Shaping a nanobody against ribosomal protein L17

The starting design is a nanobody modelled against 50S ribosomal protein L17 from Candidatus Niyogibacteria. All effects described here come from structure prediction, so real binding may differ.

Target: MRHRKKGRKFGRVRKTRKAFLKSVLRSFVERGKIETTLARAKTVGSLAEKLVTKAKKGGLSKRREIMFWLTPSQTSKILEISQAFKNRRGGYTRITRTRRREHDKAEMAILEFVK

Starting nanobody: QVQLQESGGGLVQAGGSLRLSCTVSGRTAGFYAMGWFRQAAGKGREFVAAMDRSDGETYHTDSVKGRFTISKDSAKNTMYLQMNSLKPEDTAVYYCAHSVLLAFFGNPDLIRNWGQGTQVTVSS

This is the structural model for those sequences.
């Protein structure tokens, strides 16, 4: 019976993806508009819309859920964004495709809060 | 809540200059955008200029580009609109506005915080 020692496991997804998503989401909440890959724009856009919905519902439980993703300052900002959208029922963000990034052909997009 | 106080309006001859000021007081949290709208008699509020407080990025409507400059003094919590080469068409009530996002200056219905307005009159 032969043992194989592998330095690293292939195909294993690292839990640092959530930390990266937090970073991109935080940048989006701060600026209201970011350019990123189309795939990231879709993921972060969905997360941001869920946070706006939670902020509109309010309460301590919802605030704690928002603070998992955002700093205290950014949590206050998303709460104020939600008040600007008080008369809107979803669709708080828009994605606009822009270009392909030359070196890796990634499809790029702008994610922004709707006006 | 956030309170905005404009100053610096007045009467000026065409070609002249004015500097408007907007001082922010009350509760503020995080990074916000500030800017100016104007309203001529019988018209709606028109976007003039805005600035992101975090990085100082600025935007101006085409009709004032090159003539008006928006700036800030963070130590005084004050935003300025330097208006040069004034024209009679610039006559309006100028409103300071505050928003959580710069992008919201594209739609005045999304602006929740306004100053009282200051009159600018440019005579020919």
């Amino acid at each position: 019976m032969r043992h194989r020692k592998k330095g690293r496991k292939f195909g294993r997804v690292r839990k640092t993806r959530k930390a990266f998503l937090k970073s991109v989401l935080r940048s989006f909440v701060e600026r209201g508009k970011i350019e990123t890959t189309l795939a990231r724009a879709k993921t972060v856009g969905s997360l941001a819309e869920k946070l706006v919905t939670k902020a509109k519902k309010g309460g301590l439980s919802k605030r704690r859920e928002i603070m998992f993703w955002l700093t205290p300052s950014q949590t206050s900002k998303i709460l104020e964004i939600s008040q600007a959208f008080k008369n809107r029922r979803g669709g708080y963000t828009r994605i606009t495709r822009t270009r392909r990034r030359e070196h890796d052909k990634a499809e790029m997009a702008i994610l922004e809060f709707v006006k | 809540q956030v309170q905005l106080q404009e100053s610096g309006g007045g009467l000026v001859q065409a070609g002249g200059s004015l500097r408007l000021s907007c001082t922010v007081s009350g509760r503020t949290a995080g990074f916000y955008a500030m800017g100016w709208f104007r309203q001529a008699a019988g018209k709606g509020r028109e976007f003039v200029a805005a600035m992101d407080r975090s990085d100082g990025e600025t935007y101006h409507t085409d009709s004032v580009k090159g003539r008006f400059t928006i700036s800030k003094d963070s130590a005084k919590n004050t935003m300025y609109l330097q208006m040069n080469s004034l024209k009679p068409e610039d006559t309006a009530v100028y409103y300071c506005a505050h928003s959580v996002l710069l992008a919201f200056f594209g739609n005045p219905d999304l602006i929740r915080n306004w100053g009282q307005g200051t009159q600018v009159t440019v005579s020919s």

Numbering is sequential along each chain, not by an antibody scheme. The binder's CDR3 loop lies against a target helix spanning Lys77 to Phe85, and reaches the target's Gly32, Phe113 and Lys115. In CDR1, binder Phe31 touches target Glu30. Each step makes one or two swaps in the baseline, the best design so far.

Step 1. Does R112N sacrifice binding strength?

Prediction: No, strength is about preserved. Binder Arg112 in CDR3 rests on target Gln83, while the shorter asparagine only grazes Glu80, Gln83 and Ala84. Target Lys77 gains contact with binder Tyr32 but loses a backbone hydrogen bond with Phe31. Arginine seems dispensable, but the baseline stays.

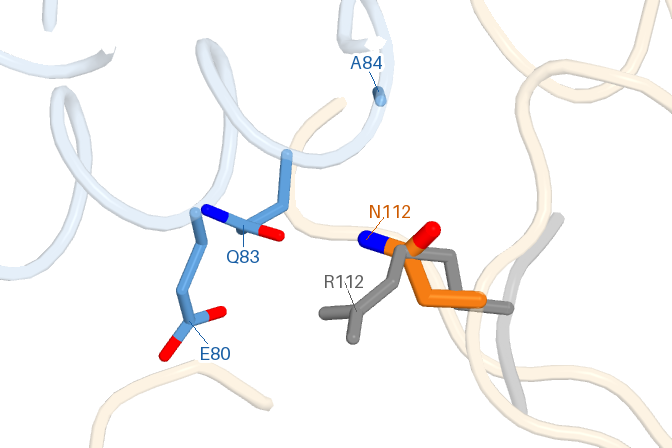
R112N beside Glu80, Gln83 and Ala84, with the old side chain gray, the new one orange and target residues blue. Here and below, any dashes link polar atoms that lie close in one sampled model; the text counts only contacts that most of the models share.

Step 2. Does F31H make this binder stickier to the target?

Prediction: No, about equally sticky. Histidine retains phenylalanine's contact with target Glu30 and backbone hydrogen bond to Lys77, and adds hydrogen bonds to Glu30. These may merely repay the cost of displacing water. The baseline stays.

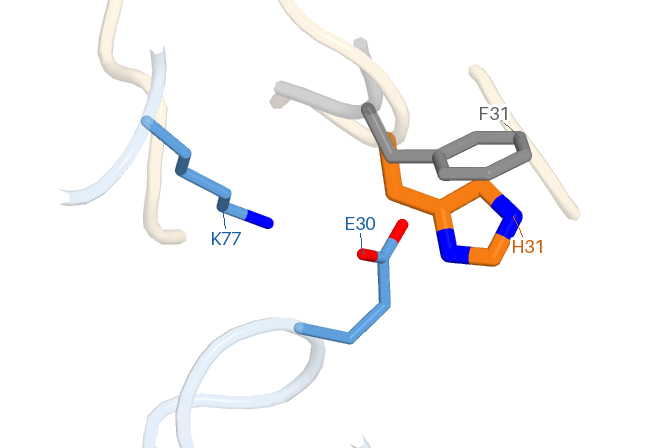
F31H near target Glu30 and Lys77.

Step 3. Is Y32M with L101V affinity-enhancing, affinity-reducing or affinity-neutral?

Prediction: Affinity-reducing. Binder Tyr32 in CDR1 has no stable contact, whereas Leu101 in CDR3 nestles against target Gly32, Ile81 and Phe113. The variant cannot be placed reliably and is dropped. Valine may be too short for that patch, though either swap could be responsible.

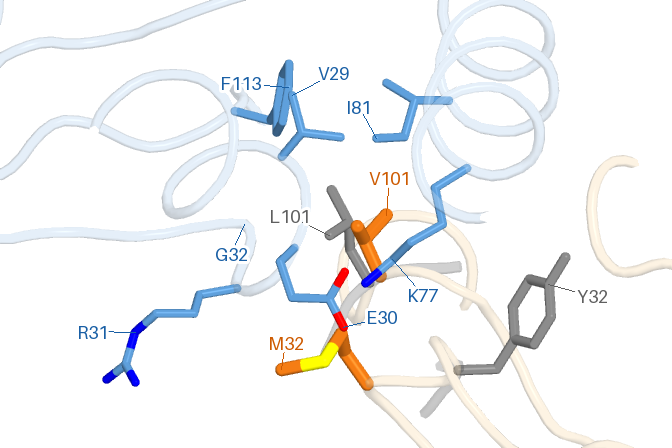
L101V and Y32M with target Gly32, Lys77, Ile81 and Phe113.

Step 4. Is Y32W with V100P a gain-of-affinity change?

Prediction: Yes, affinity improves. The broad tryptophan ring lies against target Ser76, Lys77 and Glu80, where tyrosine had no lasting hold. Proline retains valine's contacts with target Lys77, Glu80 and Ile81, including the backbone hydrogen bond to Lys77, and may stiffen CDR3. Although binder Phe31 loses its contacts, both swaps enter the baseline.

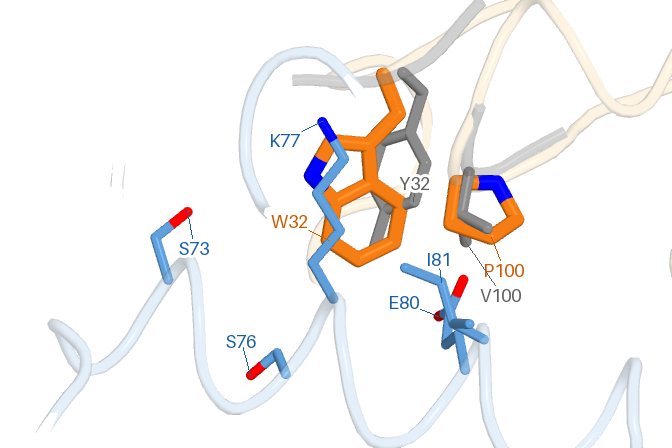
V100P and Y32W with target Ser76, Lys77, Glu80 and Ile81.

Step 5. What is the call on L110N: keep, cut or indifferent?

Prediction: Cut; binding worsens. Binder Leu110 in CDR3 covers target Ala84, Phe85 and Lys115. Asparagine reaches only Ala84, which binder Arg112 stops touching. A polar amide probably suits this greasy surface poorly.

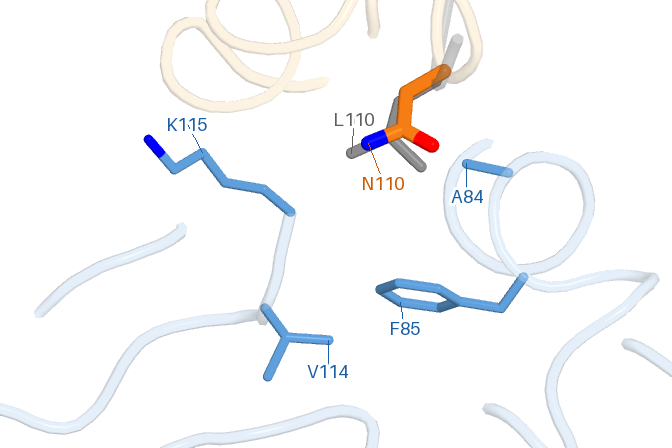
L110N near target Ala84, Phe85 and Lys115.

Step 6. How does F104N fare against the baseline?

Prediction: It fares far worse and is dropped. Binder Phe104 in CDR3 sits on target Ile81, Ala84 and Phe85. With asparagine, no dependable binding position emerges, suggesting that the large nonpolar ring anchors the loop.

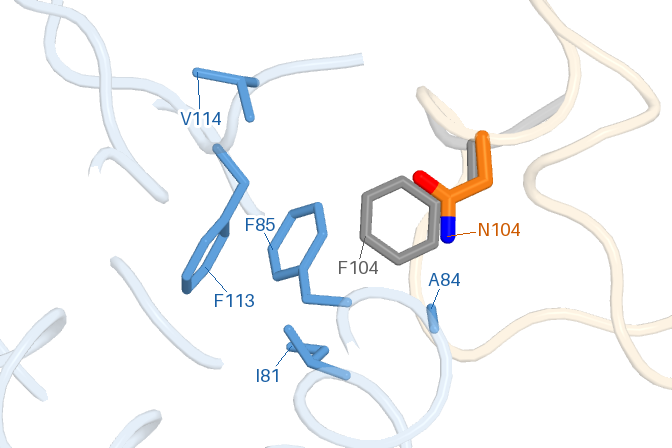
F104N laid onto the earlier design's pose, near target Ile81, Ala84 and Phe85.

Step 7. Does F104Y with R112L sacrifice binding strength?

Prediction: Yes, strength is sacrificed, so the baseline stays. Tyrosine retains only target Ala84, perhaps because its hydroxyl fits the nonpolar patch badly. Leucine adds Glu80 to arginine's Gln83 and Ala84 contacts, and removes a positive charge near target Lys86. Binder His98 gains a hydrogen bond to Glu80, but Pro100 loses its hold on Lys77.

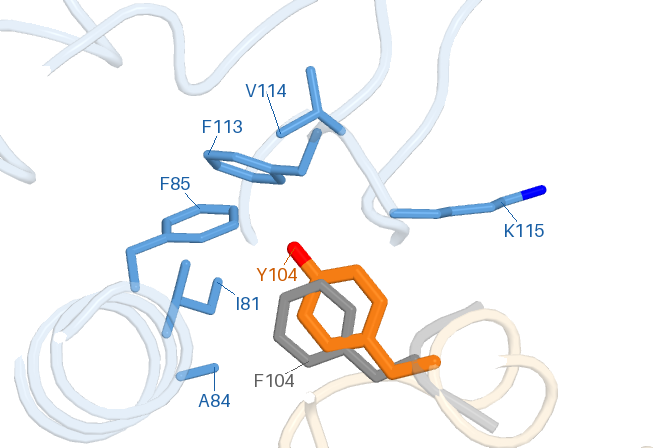
F104Y near target Ile81, Ala84 and Phe85.

Step 8. Does W32V with A103Y make the binder stickier?

Prediction: No, far less sticky, and both are dropped. The pair removes the ring covering target Ser76, Lys77 and Glu80, and adds bulk where binder Ala103 in CDR3 skims target Lys115. Placement becomes uncertain; lost coverage or crowding could be why.

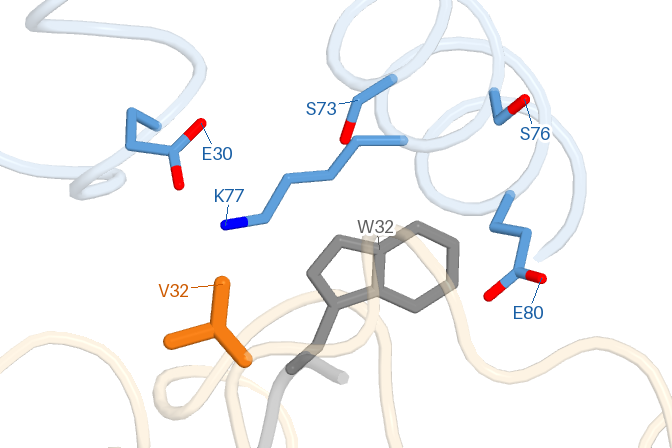
W32V laid onto the earlier design's pose, near target Ser76, Lys77 and Glu80.

Step 9. Is G30N with R112Y affinity-enhancing, affinity-reducing or affinity-neutral?

Prediction: Affinity-enhancing, and both are carried forward. Binder position 30 in CDR1 makes no stable contact before or after. Tyrosine lies against target Glu80 and Gln83, hydrogen-bonds to Glu80 and removes the like charge near Lys86. Binder Phe104 also reaches target Phe113. Tyrosine plausibly helps, though its effect is not isolated.

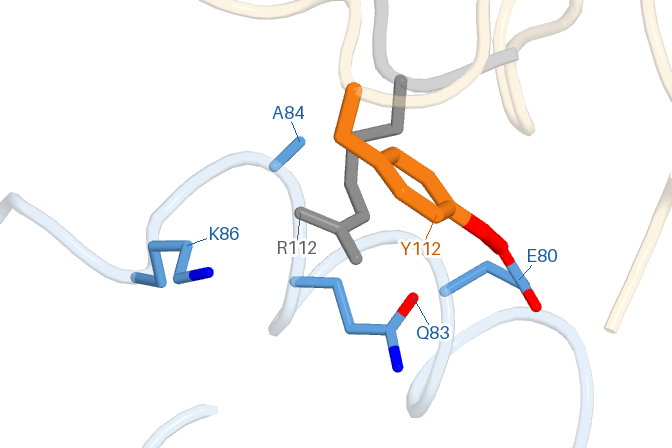
R112Y with target Glu80, Gln83, Ala84 and Lys86.

Step 10. Is L101D with D109Y a gain-of-affinity change?

Prediction: No, it reduces affinity sharply, and the baseline stays. Binder Asp109 in CDR3 only brushes target Ala84, while Leu101 occupies the Gly32, Ile81 and Phe113 patch. The variant has no trustworthy pose. Burying a charge in that patch is probably costly, but tyrosine may contribute too.

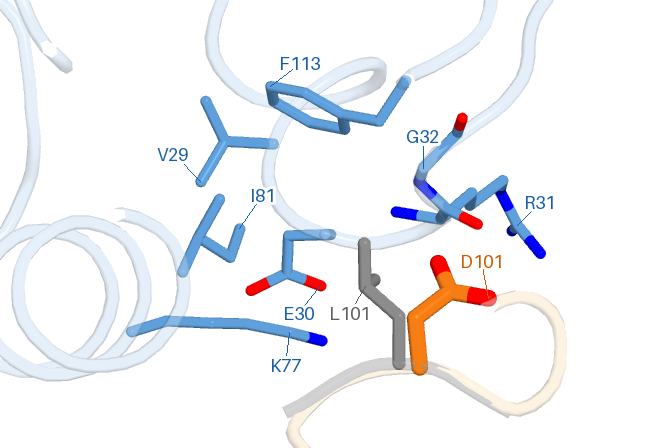
L101D laid onto the earlier design's pose, near target Gly32, Ile81 and Phe113.

Step 11. Keep, cut or indifferent on P100R with L110M?

Prediction: Cut; binding worsens greatly. Binder Pro100 fits against target Lys77, Glu80 and Ile81, and Leu110 against Ala84, Phe85 and Lys115. The variant cannot be positioned with confidence. Arginine brings bulk and positive charge near Lys77, and methionine brings flexibility; either might unsettle the fit.

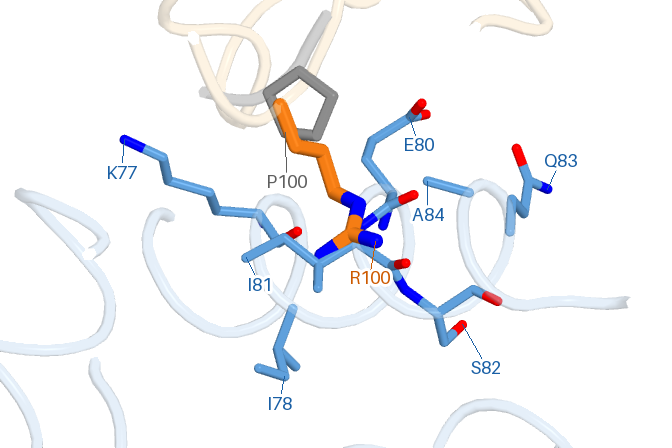
P100R laid onto the earlier design's pose, near target Lys77, Glu80 and Ile81.

Step 12. How does A103S compare with the baseline?

Prediction: It fares better and becomes the baseline. Serine touches target Lys115 less than alanine does, so its own contacts do not explain the gain. Binder Tyr112 adds contact with target Ala84 and a hydrogen bond to Glu80's backbone, suggesting that the loop settles differently.

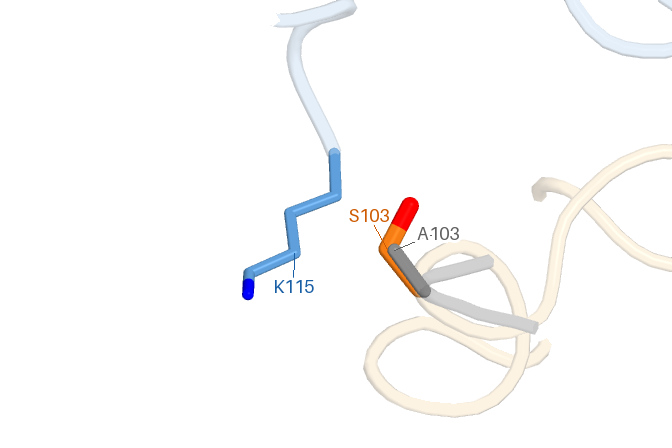
A103S beside target Lys115.

Step 13. Does N30T with L101I sacrifice binding strength?

Prediction: Yes, strength is sacrificed, and neither is kept. Threonine reaches target Glu80, which asparagine does not, and isoleucine retains leucine's partners, Gly32, Ile81 and Phe113. The contacts leave the loss unexplained, though branching near the backbone could matter.

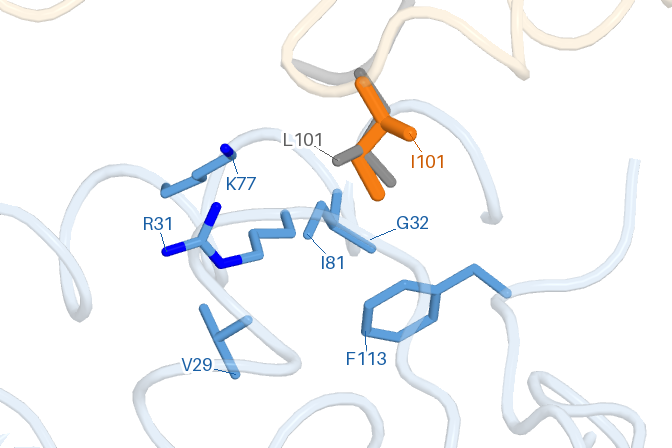
L101I with target Gly32, Ile81 and Phe113.

Step 14. Does D55H with Y112L make the binder stickier?

Prediction: Yes, stickier, and both join the baseline. In CDR2, histidine rests against target Arg31, where aspartate had no stable contact. Leucine gives up tyrosine's hydrogen bonds to target Glu80 but still covers Glu80, Gln83 and Ala84, while binder His98 now hydrogen-bonds to Glu80. Leucine's presence here suggests that step 7's loss owed more to F104Y.

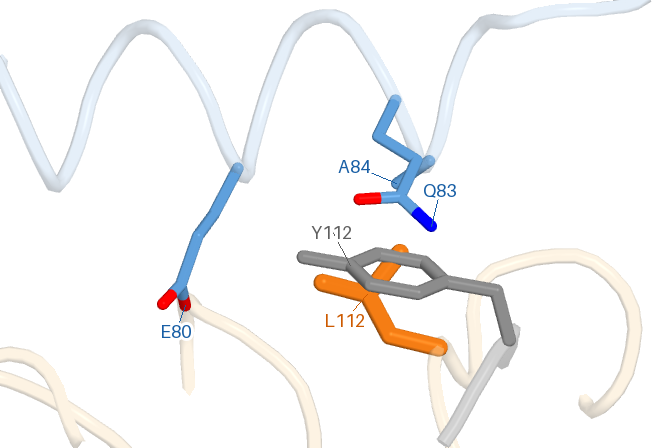
Y112L with target Glu80, Gln83 and Ala84.

Step 15. Is F104I with N107S affinity-enhancing, affinity-reducing or affinity-neutral?

Prediction: Strongly affinity-reducing, so both are dropped. Isoleucine retains target Phe113 but loses Ile81, Ala84 and Phe85, and binder His98 loses its bond to Glu80. At CDR3 position 107, serine grazes target Lys115 just as asparagine does. Nonpolar character alone seems insufficient at 104.

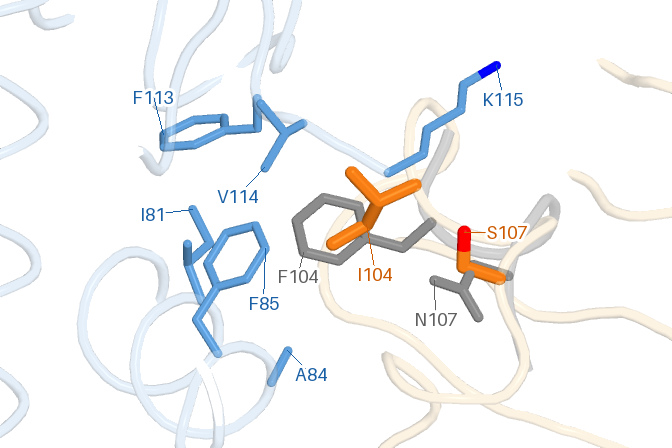
F104I and N107S with target Ile81, Ala84, Phe85, Phe113 and Lys115.

Step 16. Is F31L with F104H a gain-of-affinity change?

Prediction: No, it reduces affinity greatly, and the baseline stays. Neither residue at binder position 31 engages the target steadily. Histidine retains only Phe85 among phenylalanine's target partners, adding a hydrogen bond to Val114's backbone. Binder Leu101 loses target Gly32, and Leu110 loses Ala84. A smaller, polar ring apparently fills the site poorly.

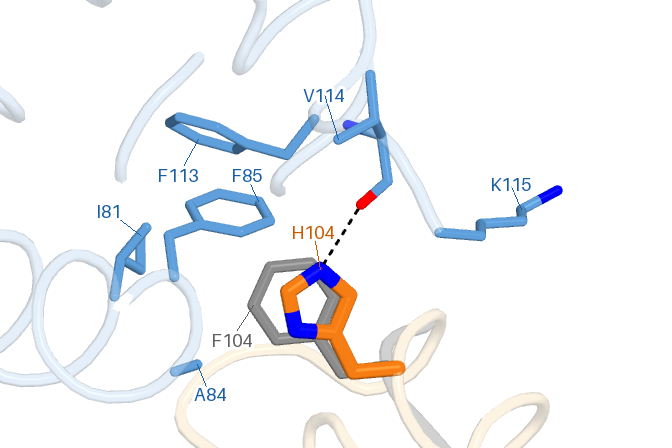
F104H with target Phe85, Phe113 and Val114.

The best design comes from step 14 and carries G30N, Y32W, D55H, V100P, A103S and R112L. It is predicted to bind far better than the start, with a confidently modelled interface.

Final nanobody: QVQLQESGGGLVQAGGSLRLSCTVSGRTANFWAMGWFRQAAGKGREFVAAMDRSHGETYHTDSVKGRFTISKDSAKNTMYLQMNSLKPEDTAVYYCAHSPLLSFFGNPDLILNWGQGTQVTVSS

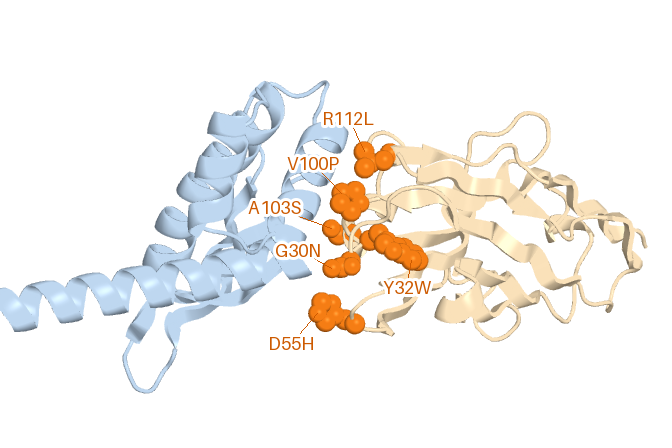
The final complex, target pale blue and binder pale orange, with side chains that differ from the start as orange spheres.

The predictions favor a nonpolar CDR3 core: Phe104 on target Ile81, Ala84, Phe85 and Phe113; Leu101 on Gly32, Ile81 and Phe113; and Leu110 on Ala84, Phe85 and Lys115. Along the target helix, they favor compact Pro100 against Glu80 and Ile81, and an uncharged leucine or tyrosine at 112, with Glu80 hydrogen-bonded by that tyrosine or by binder His98. They also favor small Ser103. Binder His55, against target Arg31, and Trp32 each arrive in a successful pair, though Trp32 is not among the final contacts.

Avoid polar, charged or reshaped side chains in the core: every variant altering binder position 101, 104 or 110 is predicted to bind worse, although most include a second swap. Extra hydrogen bonds appear to be no substitute for covering this target's nonpolar surface.